# A minibinder against Listeria 2-C-methyl-D-erythritol 4-phosphate cytidylyltransferase

The target, this Listeria cytidylyltransferase, had the sequence: MDYELIFLAAGQGKRMNTNQNKMWLELASEPIFVHALKPFLADSRCKHVIVVCQADEKHIVERFLEKMVLPASELARIELVSGGAERQYSVKNGLAKCGTAELVLVHDGARPFVSLDMIDRLCETASCGGAAICAVKVKDTVKRVEQGIVQETLDREKLWQVQTPQAFKQETLKKGSRTSCD

The 64-residue minibinder started as: MEEEEEIILLIPDENGDPVPVPAYVYKDGDDRFLRMTYEDGKTVKRRFIEDDDGILFFIEAIEE

Folding the sequences together gives this model.
Amino acid sequence: MDYELIFLAAGQGKRMNTNQNKMWLELASEPIFVHALKPFLADSRCKHVIVVCQADEKHIVERFLEKMVLPASELARIELVSGGAERQYSVKNGLAKCGTAELVLVHDGARPFVSLDMIDRLCETASCGGAAICAVKVKDTVKRVEQGIVQETLDREKLWQVQTPQAFKQETLKKGSRTSCD
Amino acid sequence: MEEEEEIILLIPDENGDPVPVPAYVYKDGDDRFLRMTYEDGKTVKRRFIEDDDGILFFIEAIEE
Repeated sequence: MDYELIFLAAGQGKRMNTNQNKMWLELASEPIFVHALKPFLADSRCKHVIVVCQADEKHIVERFLEKMVLPASELARIELVSGGAERQYSVKNGLAKCGTAELVLVHDGARPFVSLDMIDRLCETASCGGAAICAVKVKDTVKRVEQGIVQETLDREKLWQVQTPQAFKQETLKKGSRTSCD
Repeated sequence: MEEEEEIILLIPDENGDPVPVPAYVYKDGDDRFLRMTYEDGKTVKRRFIEDDDGILFFIEAIEE
């Protein structure tokens, strides 16, 4: 099952004392967005990668892509698109560049470490059910609640992290806002 | 009427920060559903399944 990827990289890094997109922060000497992007570039089902970024960061993304040690065939699958004011508009901008693949995946560029197994499961589920969005139980909160947050309770048993990638049949996603995932 | 149980979905905003969103889980027949109500009063429900690893997969979106 072939898919096209909308890779969301238009987030603002404006928290505390930083004006930089957190996707430029490095992990193991590479930007986070590179770690988030590589599994899709290695996946032969991924026919098009649409990187949605802020217009004023487009040249930064282009410089990173040029400096990456990637085969030209992988670079040829990548297209940059300007993002919108909100996530939903960035998705719409990316979707406007999609071709004819049966599935469209939407992925947050700040989330590294996507496995090919997870991509397989999302694609299979979306092919049958029209969409696939996953959530995992929050584990990191368990340790914090046991230390200092016993006094300020978050109910760990109720917390679920919604994750990307998210998979959709392209025709359903293009048809209307009623199928937008969030 | 099945009992609803509240859960909190952490949904990343455009900056990647988790935003807590309440949702309500319930059973209707053999299926399980998750229901969310947005600020505009629109309610969306999704059928979901849980895989062998305990990961929830939300499938159908139904506007009400």

The site centred on two target strands, A131 to V136 and K158 to V162, which paired through backbone hydrogen bonds with the binder's fifth and first strands, respectively. Nearby on the target lay a helix carrying R121, loops carrying R15 and E86, and a tail ending at D182.

Every structure and outcome here was a computed prediction, untested by experiment. Each trial made substitutions in the working design, the best binder up to that point, and was judged against it.

## The paired strands and the neighbouring helix

Trial 1 combined L9M, E14T and L56V, in sum a neutral change for predicted binding. Binder residue 9 traded contact with target V162 for W160, while T14 touched target E86 without the former clash of negative charges. Binder V56 kept its backbone bond to target A135 and added contact with K137, but binder D17 lost its salt bridge to target R15. Gains and losses may have cancelled, and the starting design stayed.

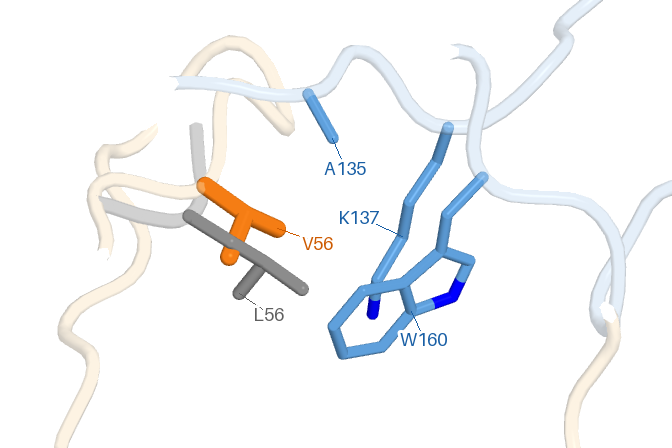
L56V beside target A135, K137 and W160, with the old side chain gray, the new one orange and target residues blue. Each close-up shows one of several predicted models, with close polar atoms joined by dashes; the description keeps to bonds found in a majority of the models.

Trial 2 made P12I, F58L and A61I, and much weaker binding was expected. Binder F58 had lain against target I133 and A135, whereas P12 and A61 only grazed the target. The variant could not be placed reliably, so no single substitution could be blamed.

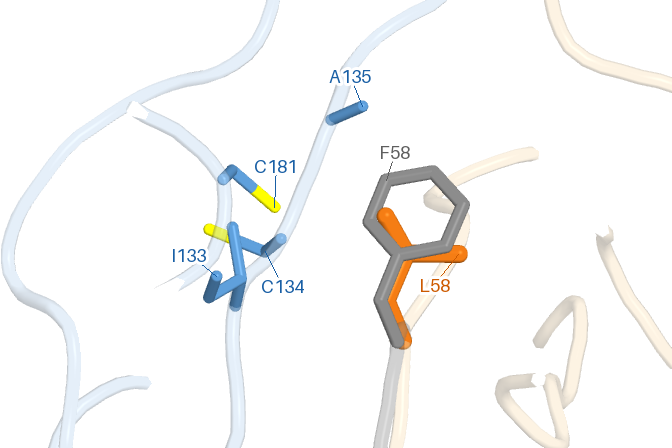
F58L with target I133, C134, A135 and C181.

Trial 3, L9I, ranked far below the working design for predicted binding. Binder L9 had rested on target V162, and the variant had no dependable placement. Isoleucine is the same size as leucine but branches nearer the backbone, suggesting that shape mattered here.

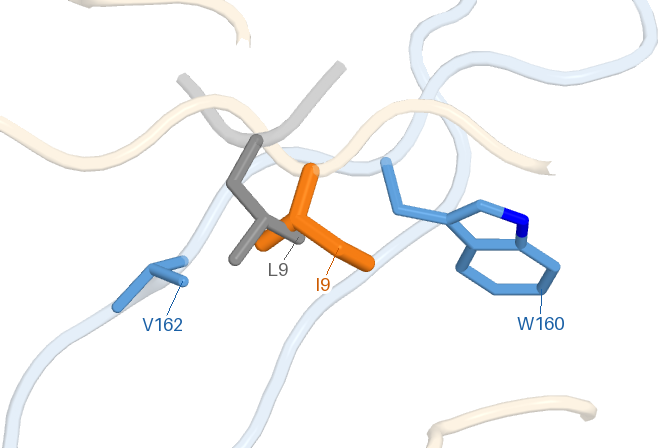
L9I with target W160 and V162.

Trial 4 brought Y38F, F57W and F58M, and the variant was predicted to bind better. Binder W57 kept the phenylalanine's contacts with target M118, R121, L122 and C134 and also reached T125 and A132. Binder M58 stayed paired with target I133 but let go of A135, and binder F38 still only brushed target D182. The larger ring at 57 plausibly filled the space between helix and strand, although its effect was not isolated. All three substitutions were carried forward.

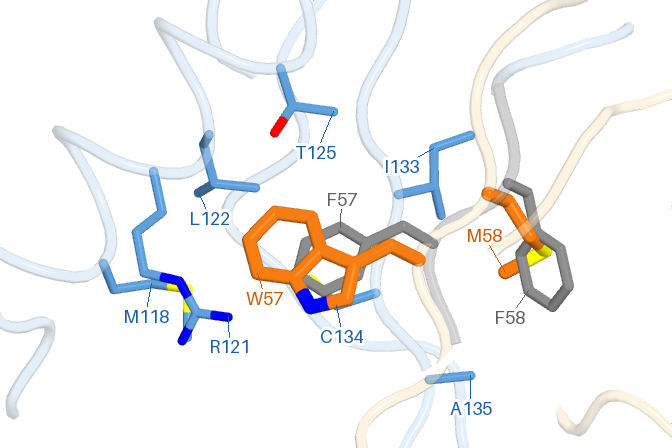
F57W and F58M with target M118, R121, L122, T125 and I133 to A135.

Trial 5, D51W, amounted to a predicted setback. Binder D51 had formed a salt bridge with target R121, which tryptophan could only lean against, and binder W57 lost contact with target T125. A new backbone bond from binder G54 to target K137 apparently did not compensate.

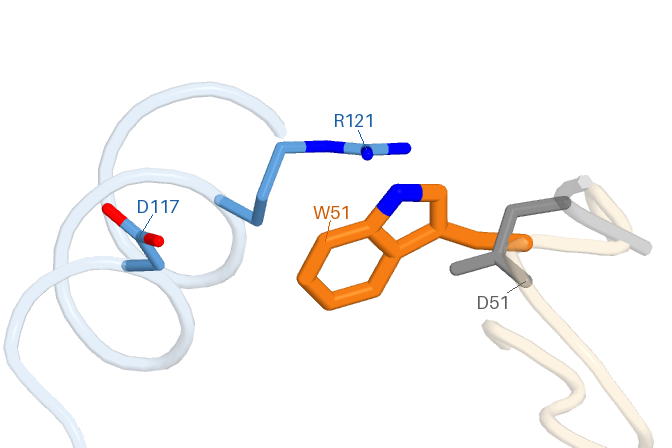
D51W with target D117 and R121.

Trial 6 paired I8S with L56P, and binding was expected to weaken greatly. Binder I8 had made backbone bonds to target K158 and W160, and binder L56 to target A135. No reliable complex emerged. Proline lacks the amide hydrogen used in strand pairing, and serine offers little hydrophobic surface to target L159, so either could have contributed.

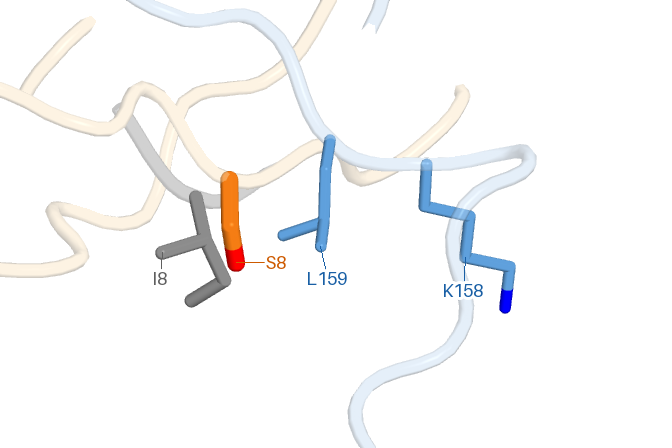
I8S with target K158 and L159.

Trial 7, I7E, ranked below the working design for predicted binding. The glutamate kept isoleucine's contact with target W160, added a hydrogen bond to it and touched K158. The cost of partly burying a charge may have outweighed these extra contacts.

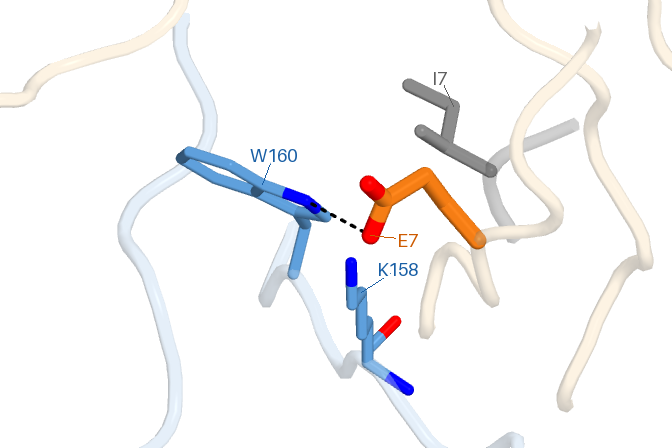
I7E with target K158 and W160.

## The target's tail

Trial 8 introduced V44K and I55T, and modelled binding improved. Binder V44 had scarcely reached target T179, whereas the longer lysine hydrogen-bonded to S180 and lay against D182, where a positive charge should be welcome. Binder T55 retained contact with target C134 but lost V136. Both substitutions entered the working design, their separate contributions unknown.

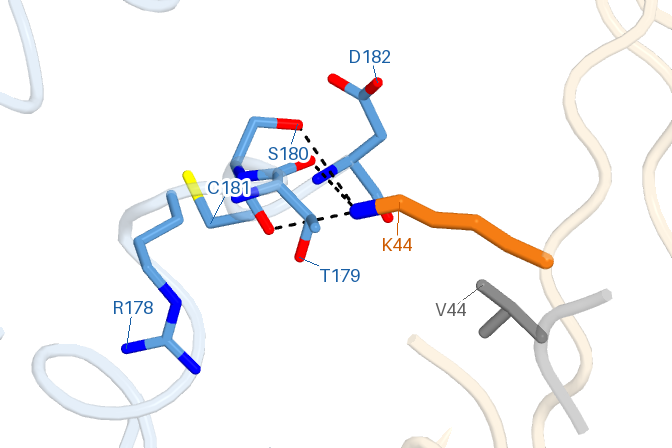
V44K with target R178 to D182.

Trial 9, R46F, was in short a large predicted setback. Binder R46 had hydrogen-bonded to the backbone of target D182, but phenylalanine, whose ring lacks a donor, made no lasting contact. Binder F38 and K44 also lost interactions with target D182 and S180, respectively, suggesting that the arginine helped position the tail.

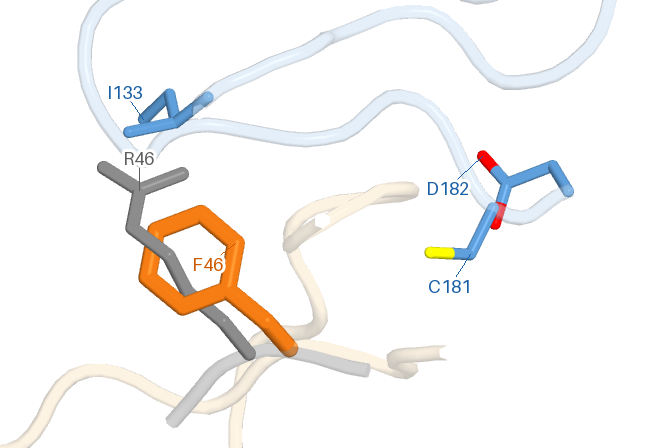
R46F with target I133, C181 and D182.

Trial 10 made I11M, and stronger binding was expected. Methionine preserved isoleucine's contact with target V162 and extended to D182, probably thanks to its longer, flexible chain. Binder P12 and N15 also gained contacts with target V162 and G11, respectively. The substitution was kept.

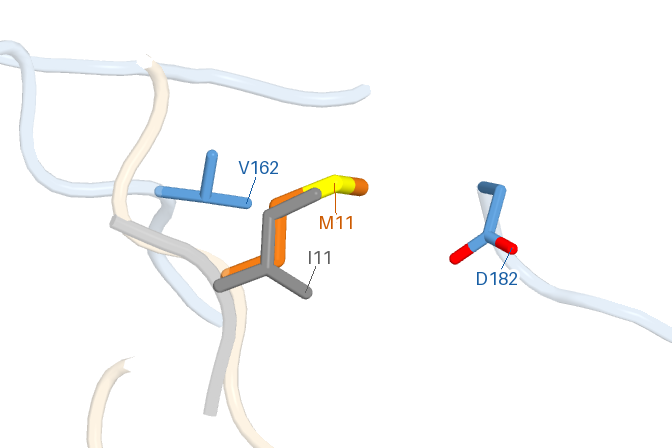
I11M with target V162 and D182.

## The charged loops and the shared sheet

Trial 11, combining E5W, E14S and M58F, ranked far below the working design for predicted binding. The binder shifted, with residue 58 pairing with target W160 instead of I133, and residue 5 moving from near target K158 onto F168. Binder S14 lost the glutamate's contacts with target K14, E86 and R87. Phenylalanine at 58 had suited the original arrangement, so it could not simply be blamed for the shift.

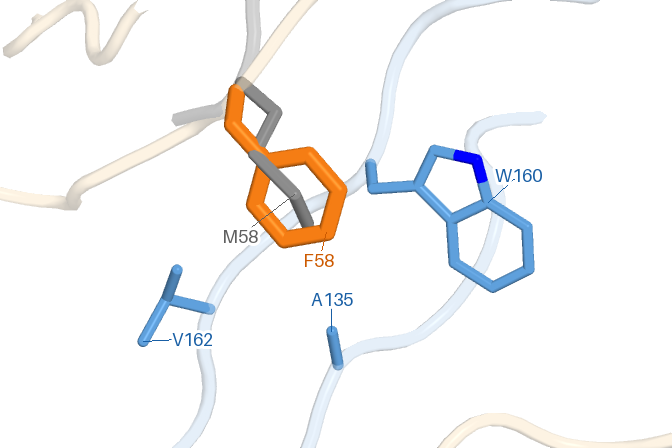
M58F with target A135, W160 and V162, the old binder overlaid on the new pose.

Trial 12 tried E14K and F38H, and the variant was predicted to bind much worse. The new lysine touched target E86 but lost the glutamate's contacts with target K14 and R87, whose positive charges may have repelled it. Binder H38 lost the phenylalanine's contact with target D182, and binder R46 lost its hydrogen bond there. Either region could explain the drop.

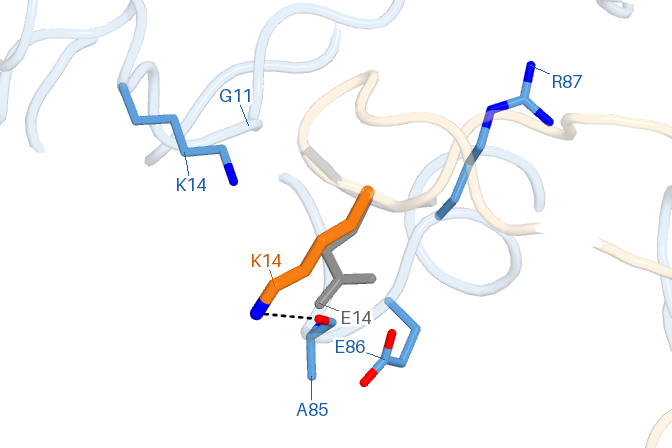
Binder E14K with target G11, K14, A85, E86 and R87.

Trial 13, L9M alone, came out as a large predicted setback. Methionine kept the contact with target V162 and added W160, while binder M1 lost its own contact with W160. These small changes did not explain so large a fall. The same substitution had been tolerated in trial 1, so its effect seemed to depend on the surrounding sequence.

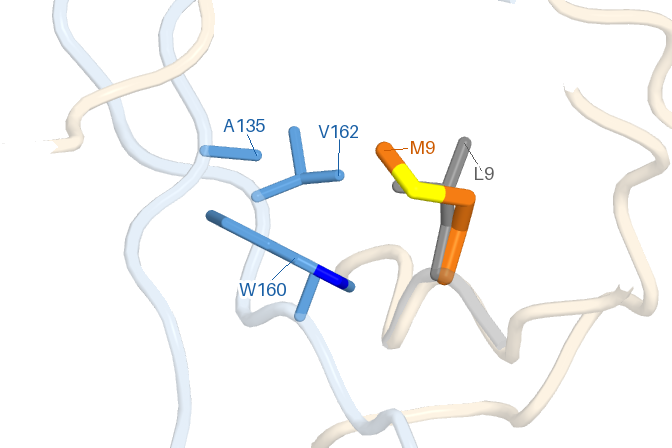
L9M with target A135, W160 and V162.

Trial 14 combined F38L, D51Q and L56Y, and far weaker binding was expected. Binder L38 no longer held target D182, and the uncharged Q51 gave up the salt bridge to target R121. Binder Y56 preserved leucine's contacts with target A135 and W160. The lost charge pair echoed trial 5, although its share was uncertain.

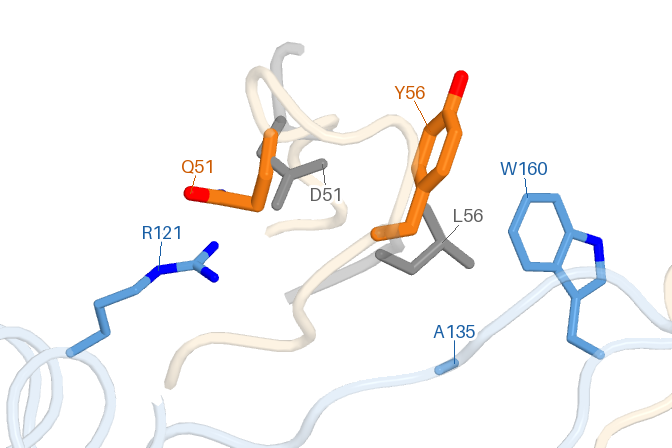
L56Y and D51Q with target R121, A135 and W160.

Trial 15, I8Y, ranked far lower than the working design for predicted binding. Tyrosine retained the backbone bonds to target K158 and W160 and the contact with L159. Only binder M1's contact with target W160 disappeared, leaving the size of the loss unexplained.

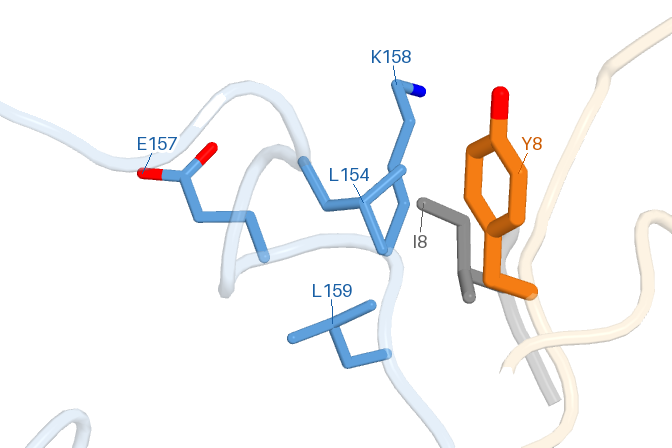
I8Y with target L154, E157, K158 and L159.

Trial 16 made G54V and M58L, and modelled binding became much worse. Binder G54 had skimmed target W160, and binder M58 had paired with target I133, but the variant's position was uncertain. Valine may have strained a backbone shape that needed glycine, or leucine may have fitted poorly at 58, as was also possible in trial 2.

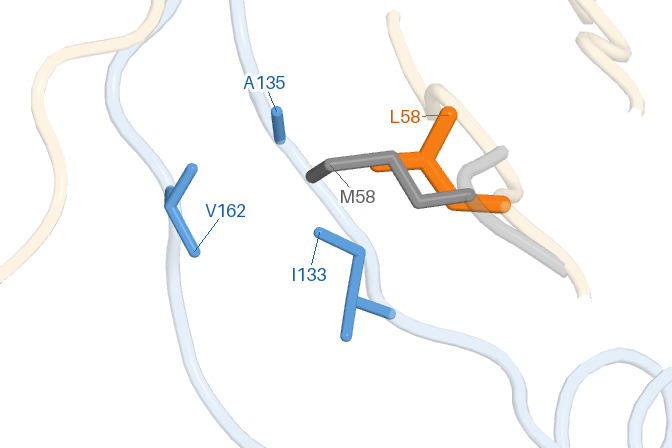
M58L with target I133, A135 and V162.

Trial 17, with P12E, M36V and D40P, added up to a large predicted setback. Binder P12 had nestled against target R87 and V162, while binder M36 and D40 hardly met the target's tail. No trustworthy arrangement was found. Removing one proline and adding another may have disturbed the binder's backbone.

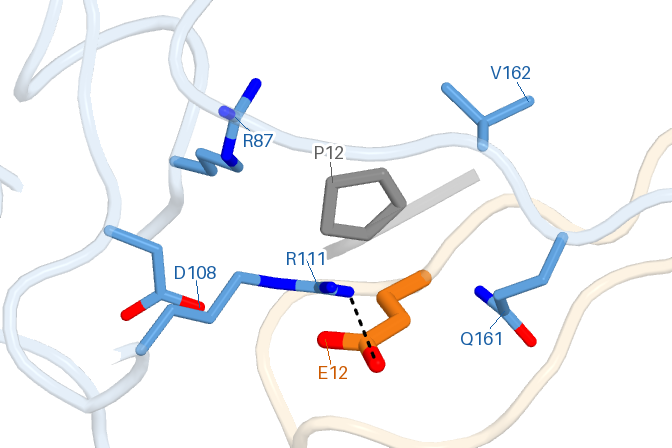
P12E with target R87, D108, R111, Q161 and V162.

## The whole interface

The best design came from trial 10 and ranked far above the start for predicted binding, with a confidently modelled interface. It carried I11M, Y38F, V44K, I55T, F57W and F58M.

Its sequence was: MEEEEEIILLMPDENGDPVPVPAYVYKDGDDRFLRMTFEDGKTKKRRFIEDDDGTLWMIEAIEE

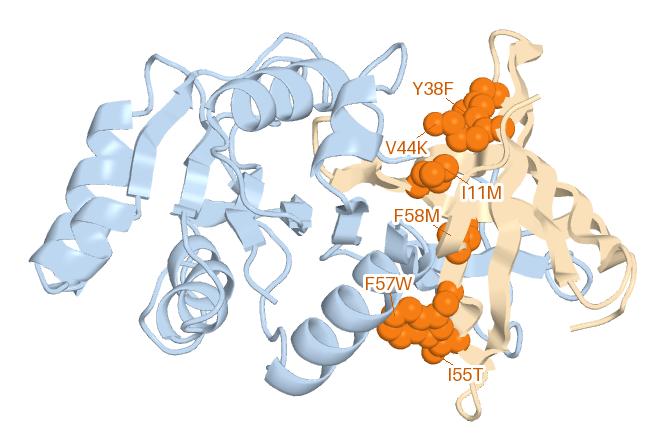
The final complex, with the target pale blue, the binder pale orange and side chains that differ from the start as orange spheres.

The predictions favored a binder that paired with both target strands: binder I8 and L10 along target K158 to V162, and binder L56, M58 and I59 along target A131 to A135. The first strand did best with particular hydrophobic shapes, namely isoleucine at 7 and 8, leucine at 9 and methionine at 11.

Beside the target helix, the favored design placed a large aromatic at binder 57 and an acid at 51, facing target R121. At the target's tail it offered hydrogen-bond donors, K44 and R46, alongside the ring of F38. Of the retained substitutions, only I11M was shown to help alone.

The predictions argued against a negative charge at binder 7, tyrosine at 8, reshaping L9, and exchanging R46 or D51 for aromatics. More tentatively, since these came in combinations, they discouraged proline within a pairing strand, leucine at 58, and replacing P12, F38 or G54.